# Fitting an antibody Fv to a DUF1150 family protein

This site on a DUF1150 family protein poses a mixed chemical problem. Leucine, valine and methionine side chains lie among glutamines, asparagines and an arginine, spread over helices, strands and loops. A binder has to cover the greasy surface while leaving the polar groups either solvated or hydrogen-bonded.

Target sequence: MHTPFDFKDDGDRIVYVKTVDVADLPDEVRQQAGGRDHLYAVHNAAGEQLALVADRRMAFVLARQNDLSPVAVH

Starting Fv: VH: QVQLVQSGAEVKKPGASVKVSCKASGYNFLESAIHWVRQAPGQGLEWMGYIYPYSGVTKYAQNFQDRVTMTRDTSISTAYMELSRLRSDDTAVYYCARDTGEVIFVHTLDYWGQGTTVTVSS VL: DIVMSQSPSSLSASVGDRVTITCKSSQSLRLYLQLGDFLAWYQQKPGKSPKLLIYWAKIRFSGVPDRFSGSGSGTDFTLTISSLQPEDFATYYCQQMRSPVTFGQGTKLEIK

Predicted complex (target, then binder):
Amino acid sequence: MHTPFDFKDDGDRIVYVKTVDVADLPDEVRQQAGGRDHLYAVHNAAGEQLALVADRRMAFVLARQNDLSPVAVH
Amino acid sequence: QVQLVQSGAEVKKPGASVKVSCKASGYNFLESAIHWVRQAPGQGLEWMGYIYPYSGVTKYAQNFQDRVTMTRDTSISTAYMELSRLRSDDTAVYYCARDTGEVIFVHTLDYWGQGTTVTVSS
Amino acid sequence: DIVMSQSPSSLSASVGDRVTITCKSSQSLRLYLQLGDFLAWYQQKPGKSPKLLIYWAKIRFSGVPDRFSGSGSGTDFTLTISSLQPEDFATYYCQQMRSPVTFGQGTKLEIK
């Protein structure tokens, strides 16, 4: 799959920022959500959740700081 | 305009307890954890634990687990730290600090109270 | 607990100097491809509460002058002051951002 000329900005650099309802999260997460209705889940291309962020803008800032390409999803 | 205002200085004897208050204003008290950090004279910062005001959930540093209790009263936006069985080496400035709350399970302390000096003298 | 070690414990420098302070963690503060390193820097002036300077190893907190920068990844981190000012006389602490929170022992910066 990989070649010496592999462009790292394929799916490996994309992260997805998804709004999640706090009501759908495990108890230990809800206990730390501060009464918010929504959080923002950041996932990599493999579907692995990297973070739960309270501020959508901060999710994009953090991704960009690490040379990732954040995309909003549903 | 975020402010954390702490109760005044305390002088205690060994074996006593102390309860320090931290009144928050300028933000939604429920949204972010309050951490407690102490600093002995001439020493560094020592994390004691946190409380999440919404849920009341706490986490304590191992060294304080059996002596510290952190509580809050959400009706007056106030957090409390109580340290029992005081010793002379508990003499320190005790700070409360707000967690940014920007990323769940990740802690940075963006606003700090003015500190409360607790002196434990034998 | 993750142990944070700072060096040097103290240093003296002149106004205008470039100053570097290092912080090492006993475990990597980096997760996967991830959203940065779990490291923060604080400034504390004598008799005052600490103030947040840098978080996520590299992001300046609001209002922090551009002369302050953070770098590093994994276990090795550096705070740099590019041109030291008189008001930068303080003690600096690193902090790893996971629970349980731990701080470095501090670096005291004195102005010559």

The structures and binding outcomes here are all predictions, with no experimental measurements behind them. Numbering is sequential along each chain, with no antibody scheme applied. Binder residues carry VH or VL, and unprefixed residues belong to the target.

In the starting model, CDR-H2 lies against Gln31, Gln32, Gly34 and Gly35, while CDR-H1 reaches Arg36. CDR-H3 pairs its backbone with Leu52 and Ala54, and VL meets Leu50 and the helix bearing Leu62. Each mutant is built on, and compared with, the best design so far, the incumbent.

## VL L33N

Predicted binding is improved by VL L33N in CDR-L1. The leucine has no persistent target contact, whereas the asparagine grazes Leu50, and nearby VL Leu35 gains packing against that same strand residue. So light a touch suggests an indirect benefit, perhaps because a polar side chain lets the loop sit more comfortably. This mutant becomes the incumbent.

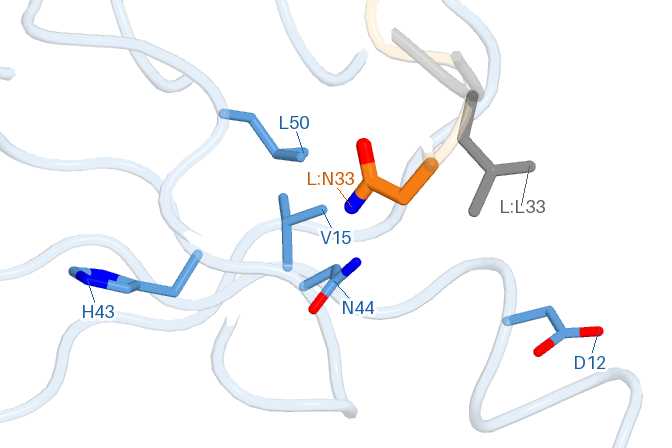
VL L33N near His43, Asn44 and Leu50, with the old side chain gray, the new one orange and target residues blue. Here and below, any dashes link polar atoms that lie close in one sampled model; only those that persist from model to model count as bonds in the text.

## VH E102W and I104W

The CDR-H3 pair VH E102W and I104W is disfavored by the calculation. Both backbone hydrogen bonds survive, and VH Trp102 still rests on Met58. VH Trp104 keeps Gln32 and Leu52 but trades Leu39 for Val29 and Ala33, while VH Phe105 loses Glu28 and Val29. The indoles may crowd the loop, though neither can be blamed individually. Despite some added VL packing, the incumbent stays.

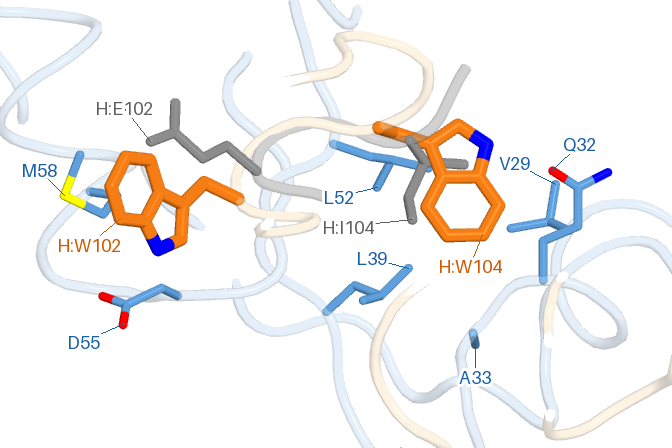
VH E102W and I104W among Val29, Gln32, Leu39, Leu52 and Met58.

## VL Y32F and N33L

With VL Y32F and N33L, the modelled interface deteriorates. VL Tyr32 only brushes Glu48, and its replacement settles on Leu50, but the restored VL Leu33 again finds no steady partner. Elsewhere, VL Gln34 gains Leu68 and VH Phe105 loses Glu28. Undoing L33N could account for the result, leaving the phenylalanine's own effect unresolved. Neither mutation is kept.

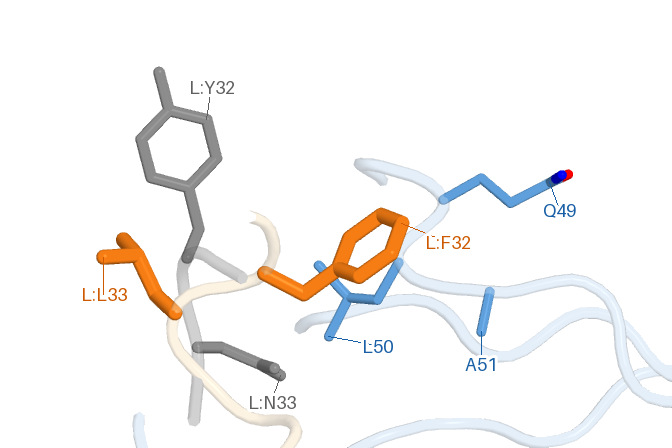
VL Y32F and N33L beside Gln49, Leu50 and Ala51, with the old binder superposed on the new pose.

## VH Y54L

VH Y54L in CDR-H2 sharply reduces predicted binding. The tyrosine lies against Gly34 and Gly35, which the leucine scarcely reaches. Glycines leave their peptide backbone accessible, and a flat ring probably covers it better than a branched side chain can. VH Ser55 also loses its hydrogen bond to the Gln31 backbone, and packing lapses between VH Glu31 and Arg36 and between VH Phe105 and Glu28. The tyrosine stays.

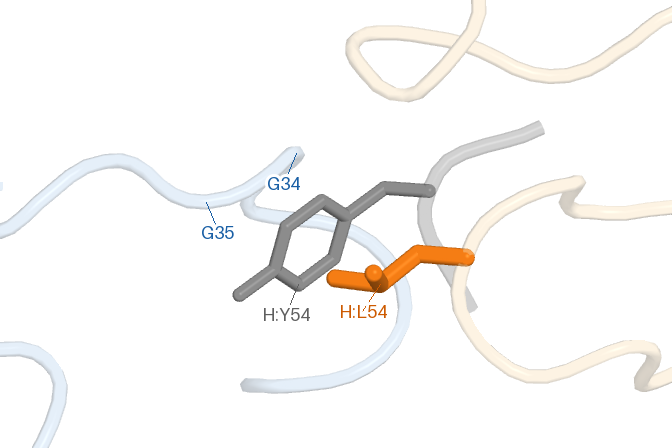
VH Y54L beside Gly34 and Gly35.

## VL L35Q

The calculation strongly disfavors VL L35Q. In the incumbent, this leucine contacts Leu50 and makes a backbone hydrogen bond to Asn66. The glutamine does neither and merely skims Asn66. An amide is costly to desolvate against a leucine, which may explain the withdrawal. VL Leu35 is retained.

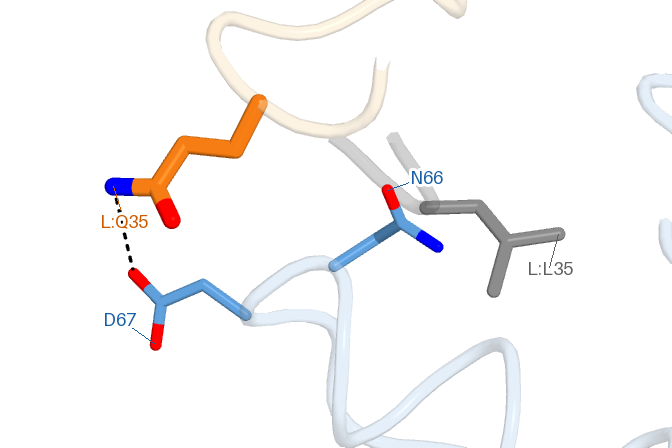
VL L35Q near Asn66 and Asp67, with the old binder overlaid on the new pose.

## VH E102D and F105G

The modelled interface improves with VH E102D and F105G. The aspartate preserves the backbone bond to Ala54 and the Met58 contact, but sits close to the like charge of Asp55. The glycine gives up the phenylalanine's packing on Glu28, Val29 and Gln32, keeping only a glancing contact with Gln32.

These contacts do not explain the gain. Glycine might relieve strain in CDR-H3, but the two effects cannot be separated. Both mutations enter the incumbent.

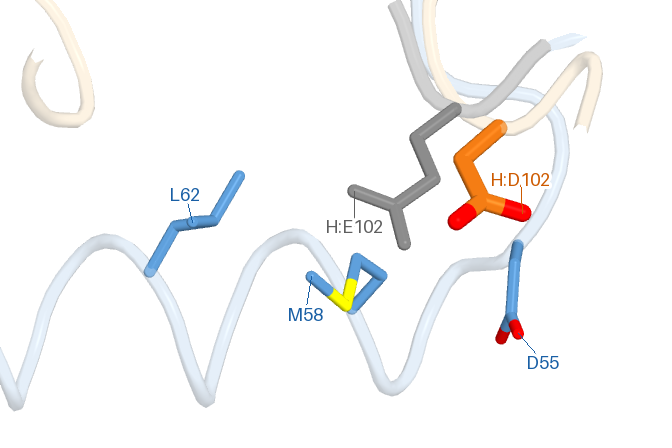
VH E102D with Asp55, Met58 and Leu62.

## VH Y54G and VL L35I

Combining VH Y54G with VL L35I reduces predicted binding. Without a side chain, VH position 54 lets go of Gly34 and Gly35. VL Leu35 touches Val42 and Leu62 in the current incumbent; isoleucine keeps Leu62, drops Val42 and adds a backbone hydrogen bond to Asn66. The missing ring is a plausible cause, given VH Y54L, although the isoleucine may contribute. The pair is set aside.

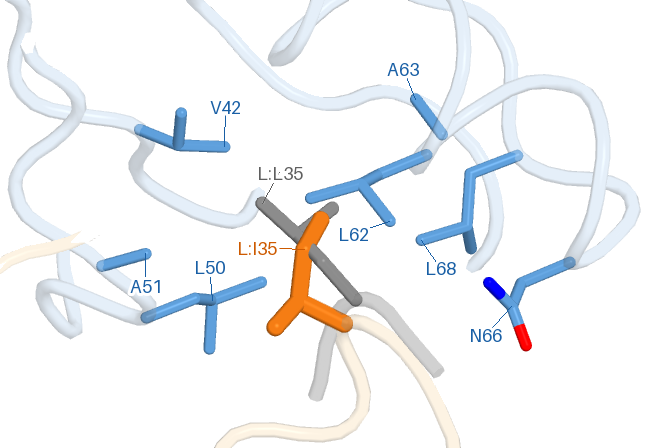
VL L35I among Val42, Leu50, Leu62, Asn66 and Leu68.

## VL R30L

Predicted binding is essentially unchanged by VL R30L. The arginine hydrogen-bonds to Asn66, while the leucine makes no lasting contact. That bond appears to be worth little on balance, as is common when water can substitute for a partner. The incumbent keeps its arginine.

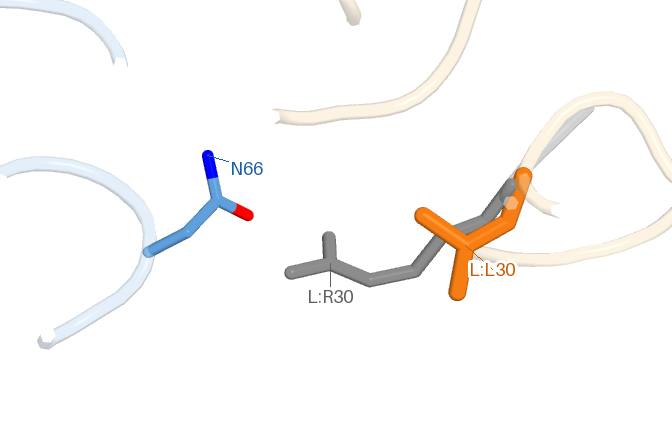
VL R30L beside Asn66.

## VH Y52H and I104V

With VH Y52H and I104V, the modelled interface deteriorates markedly. Like the tyrosine, VH His52 contacts Gln32 and hydrogen-bonds to it, though now to its backbone. VH Val104 retains Gln32, Leu52 and the backbone pairing but, one carbon shorter, misses Leu39. Either the redirected bond or looser hydrophobic packing could be costly. Neither mutation goes forward.

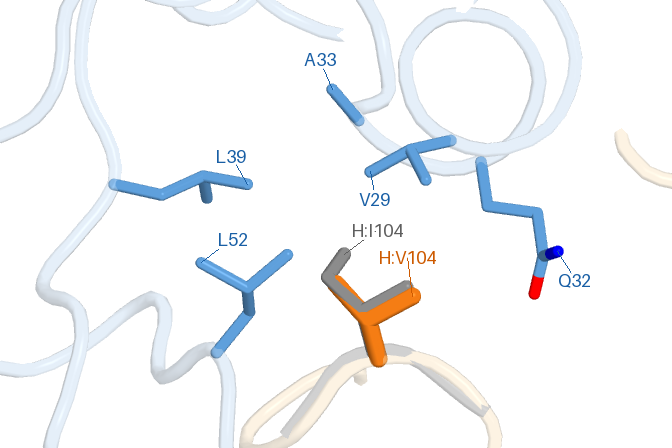
VH I104V among Val29, Gln32, Ala33, Leu39 and Leu52.

## VH Y54T and VL L35I

The mutant carrying VH Y54T and VL L35I is disfavored by the calculation. Threonine makes only marginal contact with the glycines that the tyrosine covers. VL Ile35 loses Val42 but engages Leu50, Leu62 and Leu68, with a backbone bond to Asn66. Any benefit from that broader packing seems insufficient to replace the aromatic ring, and the incumbent stands.

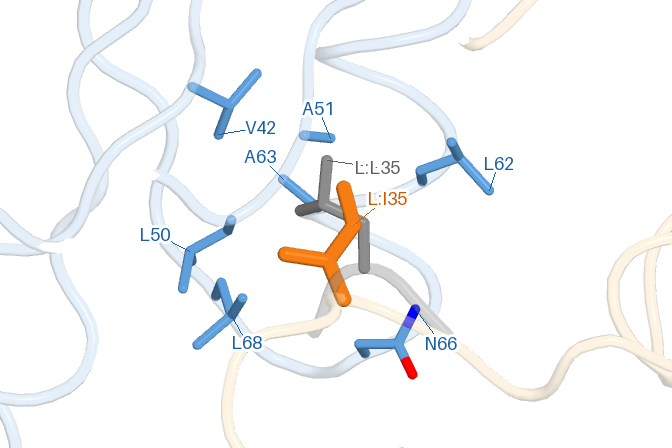
VL L35I with Val42, Leu50, Leu62, Asn66 and Leu68.

## VH I104R

Predicted binding is greatly reduced by VH I104R. The arginine keeps both packing and backbone pairing with Leu52, but exchanges Gln32 and Leu39 for Val29. VH Tyr52 also loses its hydrogen bond to Gln32. A charge is probably unwelcome in this largely apolar space between helix and strands. Shape seems to matter too, since tryptophan, valine and arginine all miss Leu39. VH Ile104 remains.

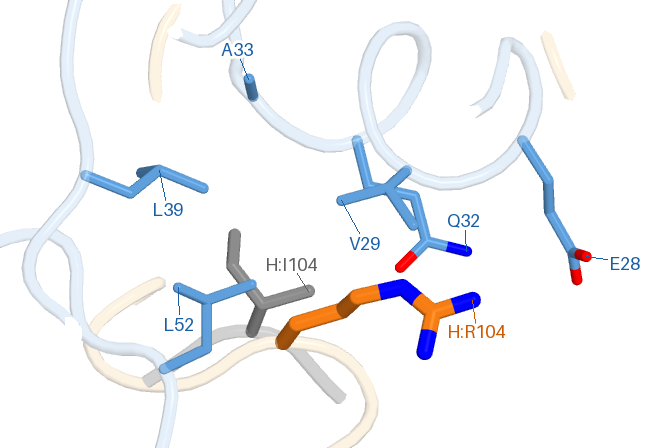
VH I104R among Glu28, Val29, Gln32, Leu39 and Leu52.

## VH G101Y and VL N33F

Together, VH G101Y and VL N33F are heavily disfavored by the calculation. VH Gly101 hardly meets Arg36 and Ala54, whereas the tyrosine presses against Gln32, Ala33 and Arg36 and hydrogen-bonds to the backbones of the first two. VL Asn33, which now rests on Leu50, gives way to a phenylalanine with no stable contact.

VL Gly36 gains a backbone bond to Asn66, and VH Asp102 no longer lies close to Asp55, so most contact changes look deceptively helpful. CDR-H3 may need glycine's flexibility, or CDR-L1 may again suffer from a hydrophobe at VL position 33. Both mutations are dropped.

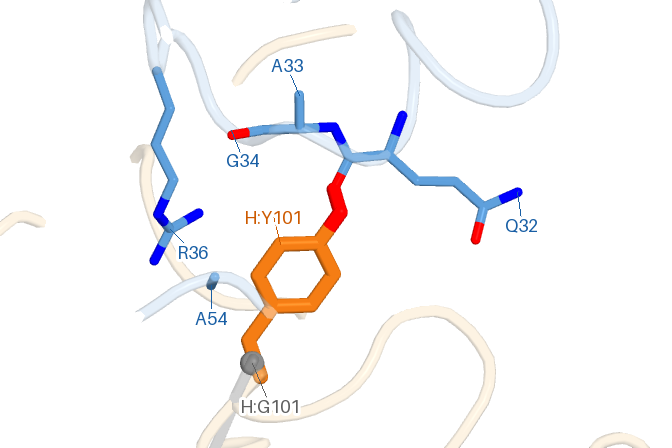
VH G101Y beside Gln32, Ala33, Arg36 and Ala54.

## VH Y54L in the E102D and F105G background

On this incumbent, VH Y54L again reduces predicted binding, though less severely. Leucine holds Gly34 but loses Gly35. VH Glu31 stops packing against Arg36 and VL Arg30 releases Asn66, while VL Gln34 gains Leu50 and the close approach of VH Asp102 to Asp55 disappears. Incomplete coverage of the glycine pair is common to every replacement of VH Tyr54, which is retained.

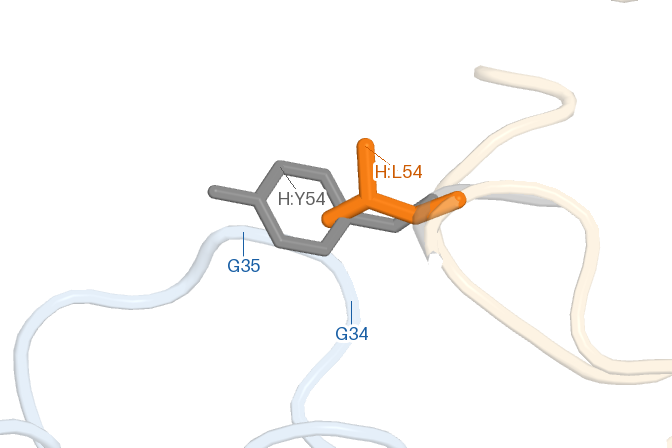
VH Y54L next to Gly34 and Gly35.

## VH P53F and D102I

The calculation favors VH P53F with D102I. Neither proline nor phenylalanine at VH position 53 contacts the target consistently. VH Ile102 keeps the Ala54 backbone bond and Met58 packing while removing the negative charge beside Asp55. Elsewhere, VH Glu31 gains a salt bridge to Arg36, VL Gln34 hydrogen-bonds to Asn44, and VL Leu35 meets Asn66.

An uncharged aliphatic group makes chemical sense beside a methionine and an aspartate, but the phenylalanine could also help by reshaping CDR-H2. Both mutations join the incumbent.

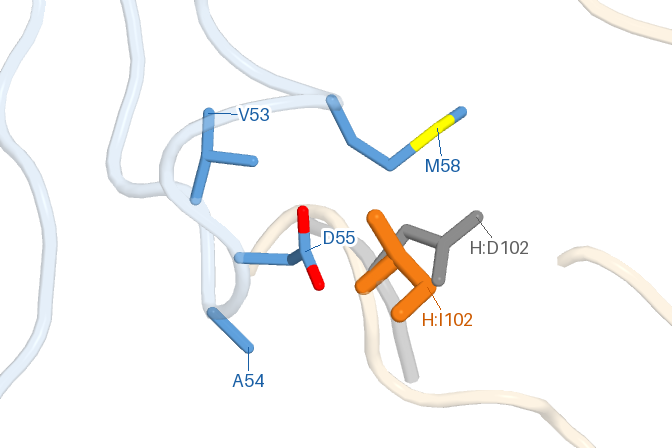
VH D102I with Val53, Ala54, Asp55 and Met58.

## VL G36S and F38G

The modelled interface deteriorates severely with VL G36S and F38G. The serine keeps the glycine's backbone bond to Asn66 and adds a side-chain bond, but removing the VL Phe38 ring forfeits its packing on Leu62. VH Val103 also loses Val53, VL Tyr55 loses Met58, and VL Arg30 loses its bond to Asn66. The ring may brace the neighboring loops, although serine could equally strain a backbone suited to glycine. The incumbent is kept.

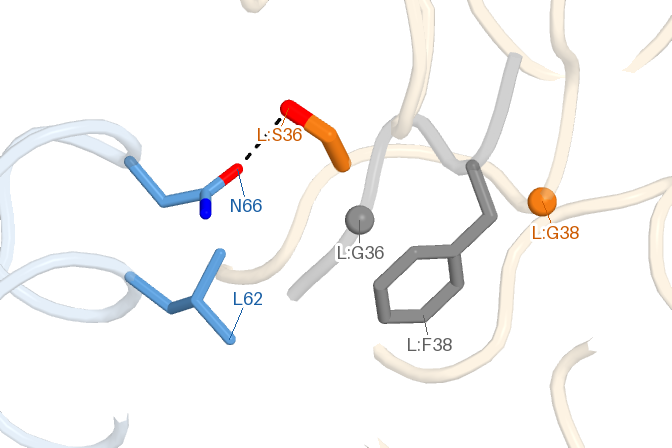
VL G36S and F38G beside Leu62 and Asn66.

## The design with VL L33N and VH P53F, E102I and F105G

The best design overall carries VL L33N and VH P53F, E102I and F105G, with VH position 102 passing through aspartate on the way. Its predicted binding is greatly improved over the start, and its interface is modelled with confidence.

Final Fv: VH: QVQLVQSGAEVKKPGASVKVSCKASGYNFLESAIHWVRQAPGQGLEWMGYIYFYSGVTKYAQNFQDRVTMTRDTSISTAYMELSRLRSDDTAVYYCARDTGIVIGVHTLDYWGQGTTVTVSS VL: DIVMSQSPSSLSASVGDRVTITCKSSQSLRLYNQLGDFLAWYQQKPGKSPKLLIYWAKIRFSGVPDRFSGSGSGTDFTLTISSLQPEDFATYYCQQMRSPVTFGQGTKLEIK

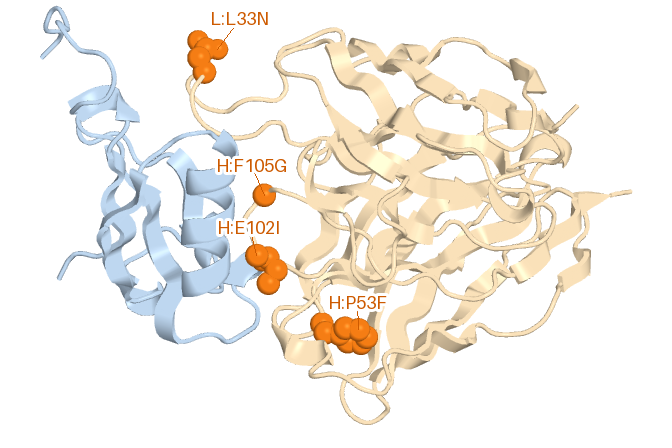
The final complex, with the target pale blue, the binder pale orange and side chains that differ from the start as orange spheres.

## What this target wants

The predictions favor a CDR-H3 that pairs its backbone with Leu52 and Ala54 and places VH Ile104 against Gln32, Leu39 and Leu52. In CDR-H2, they favor the aromatic VH Tyr54 over Gly34 and Gly35. In CDR-L1, they prefer a small polar VL Asn33 and a hydrophobic VL Leu35 near Leu50 and Leu62.

Other preferences rest on paired mutations and are less certain: uncharged VH Ile102 by Met58 and Asp55, glycines at VH positions 101 and 105, VH Tyr52 on Gln32, and VL Phe38 on Leu62.

The calculations argue against arginine at VH position 104 and, more tentatively, against changing its size. They also discourage removing the ring at VH position 54 or putting a polar amide at VL position 35. Added contacts alone are a poor guide to predicted binding here, where the fit of each side chain appears to count for more.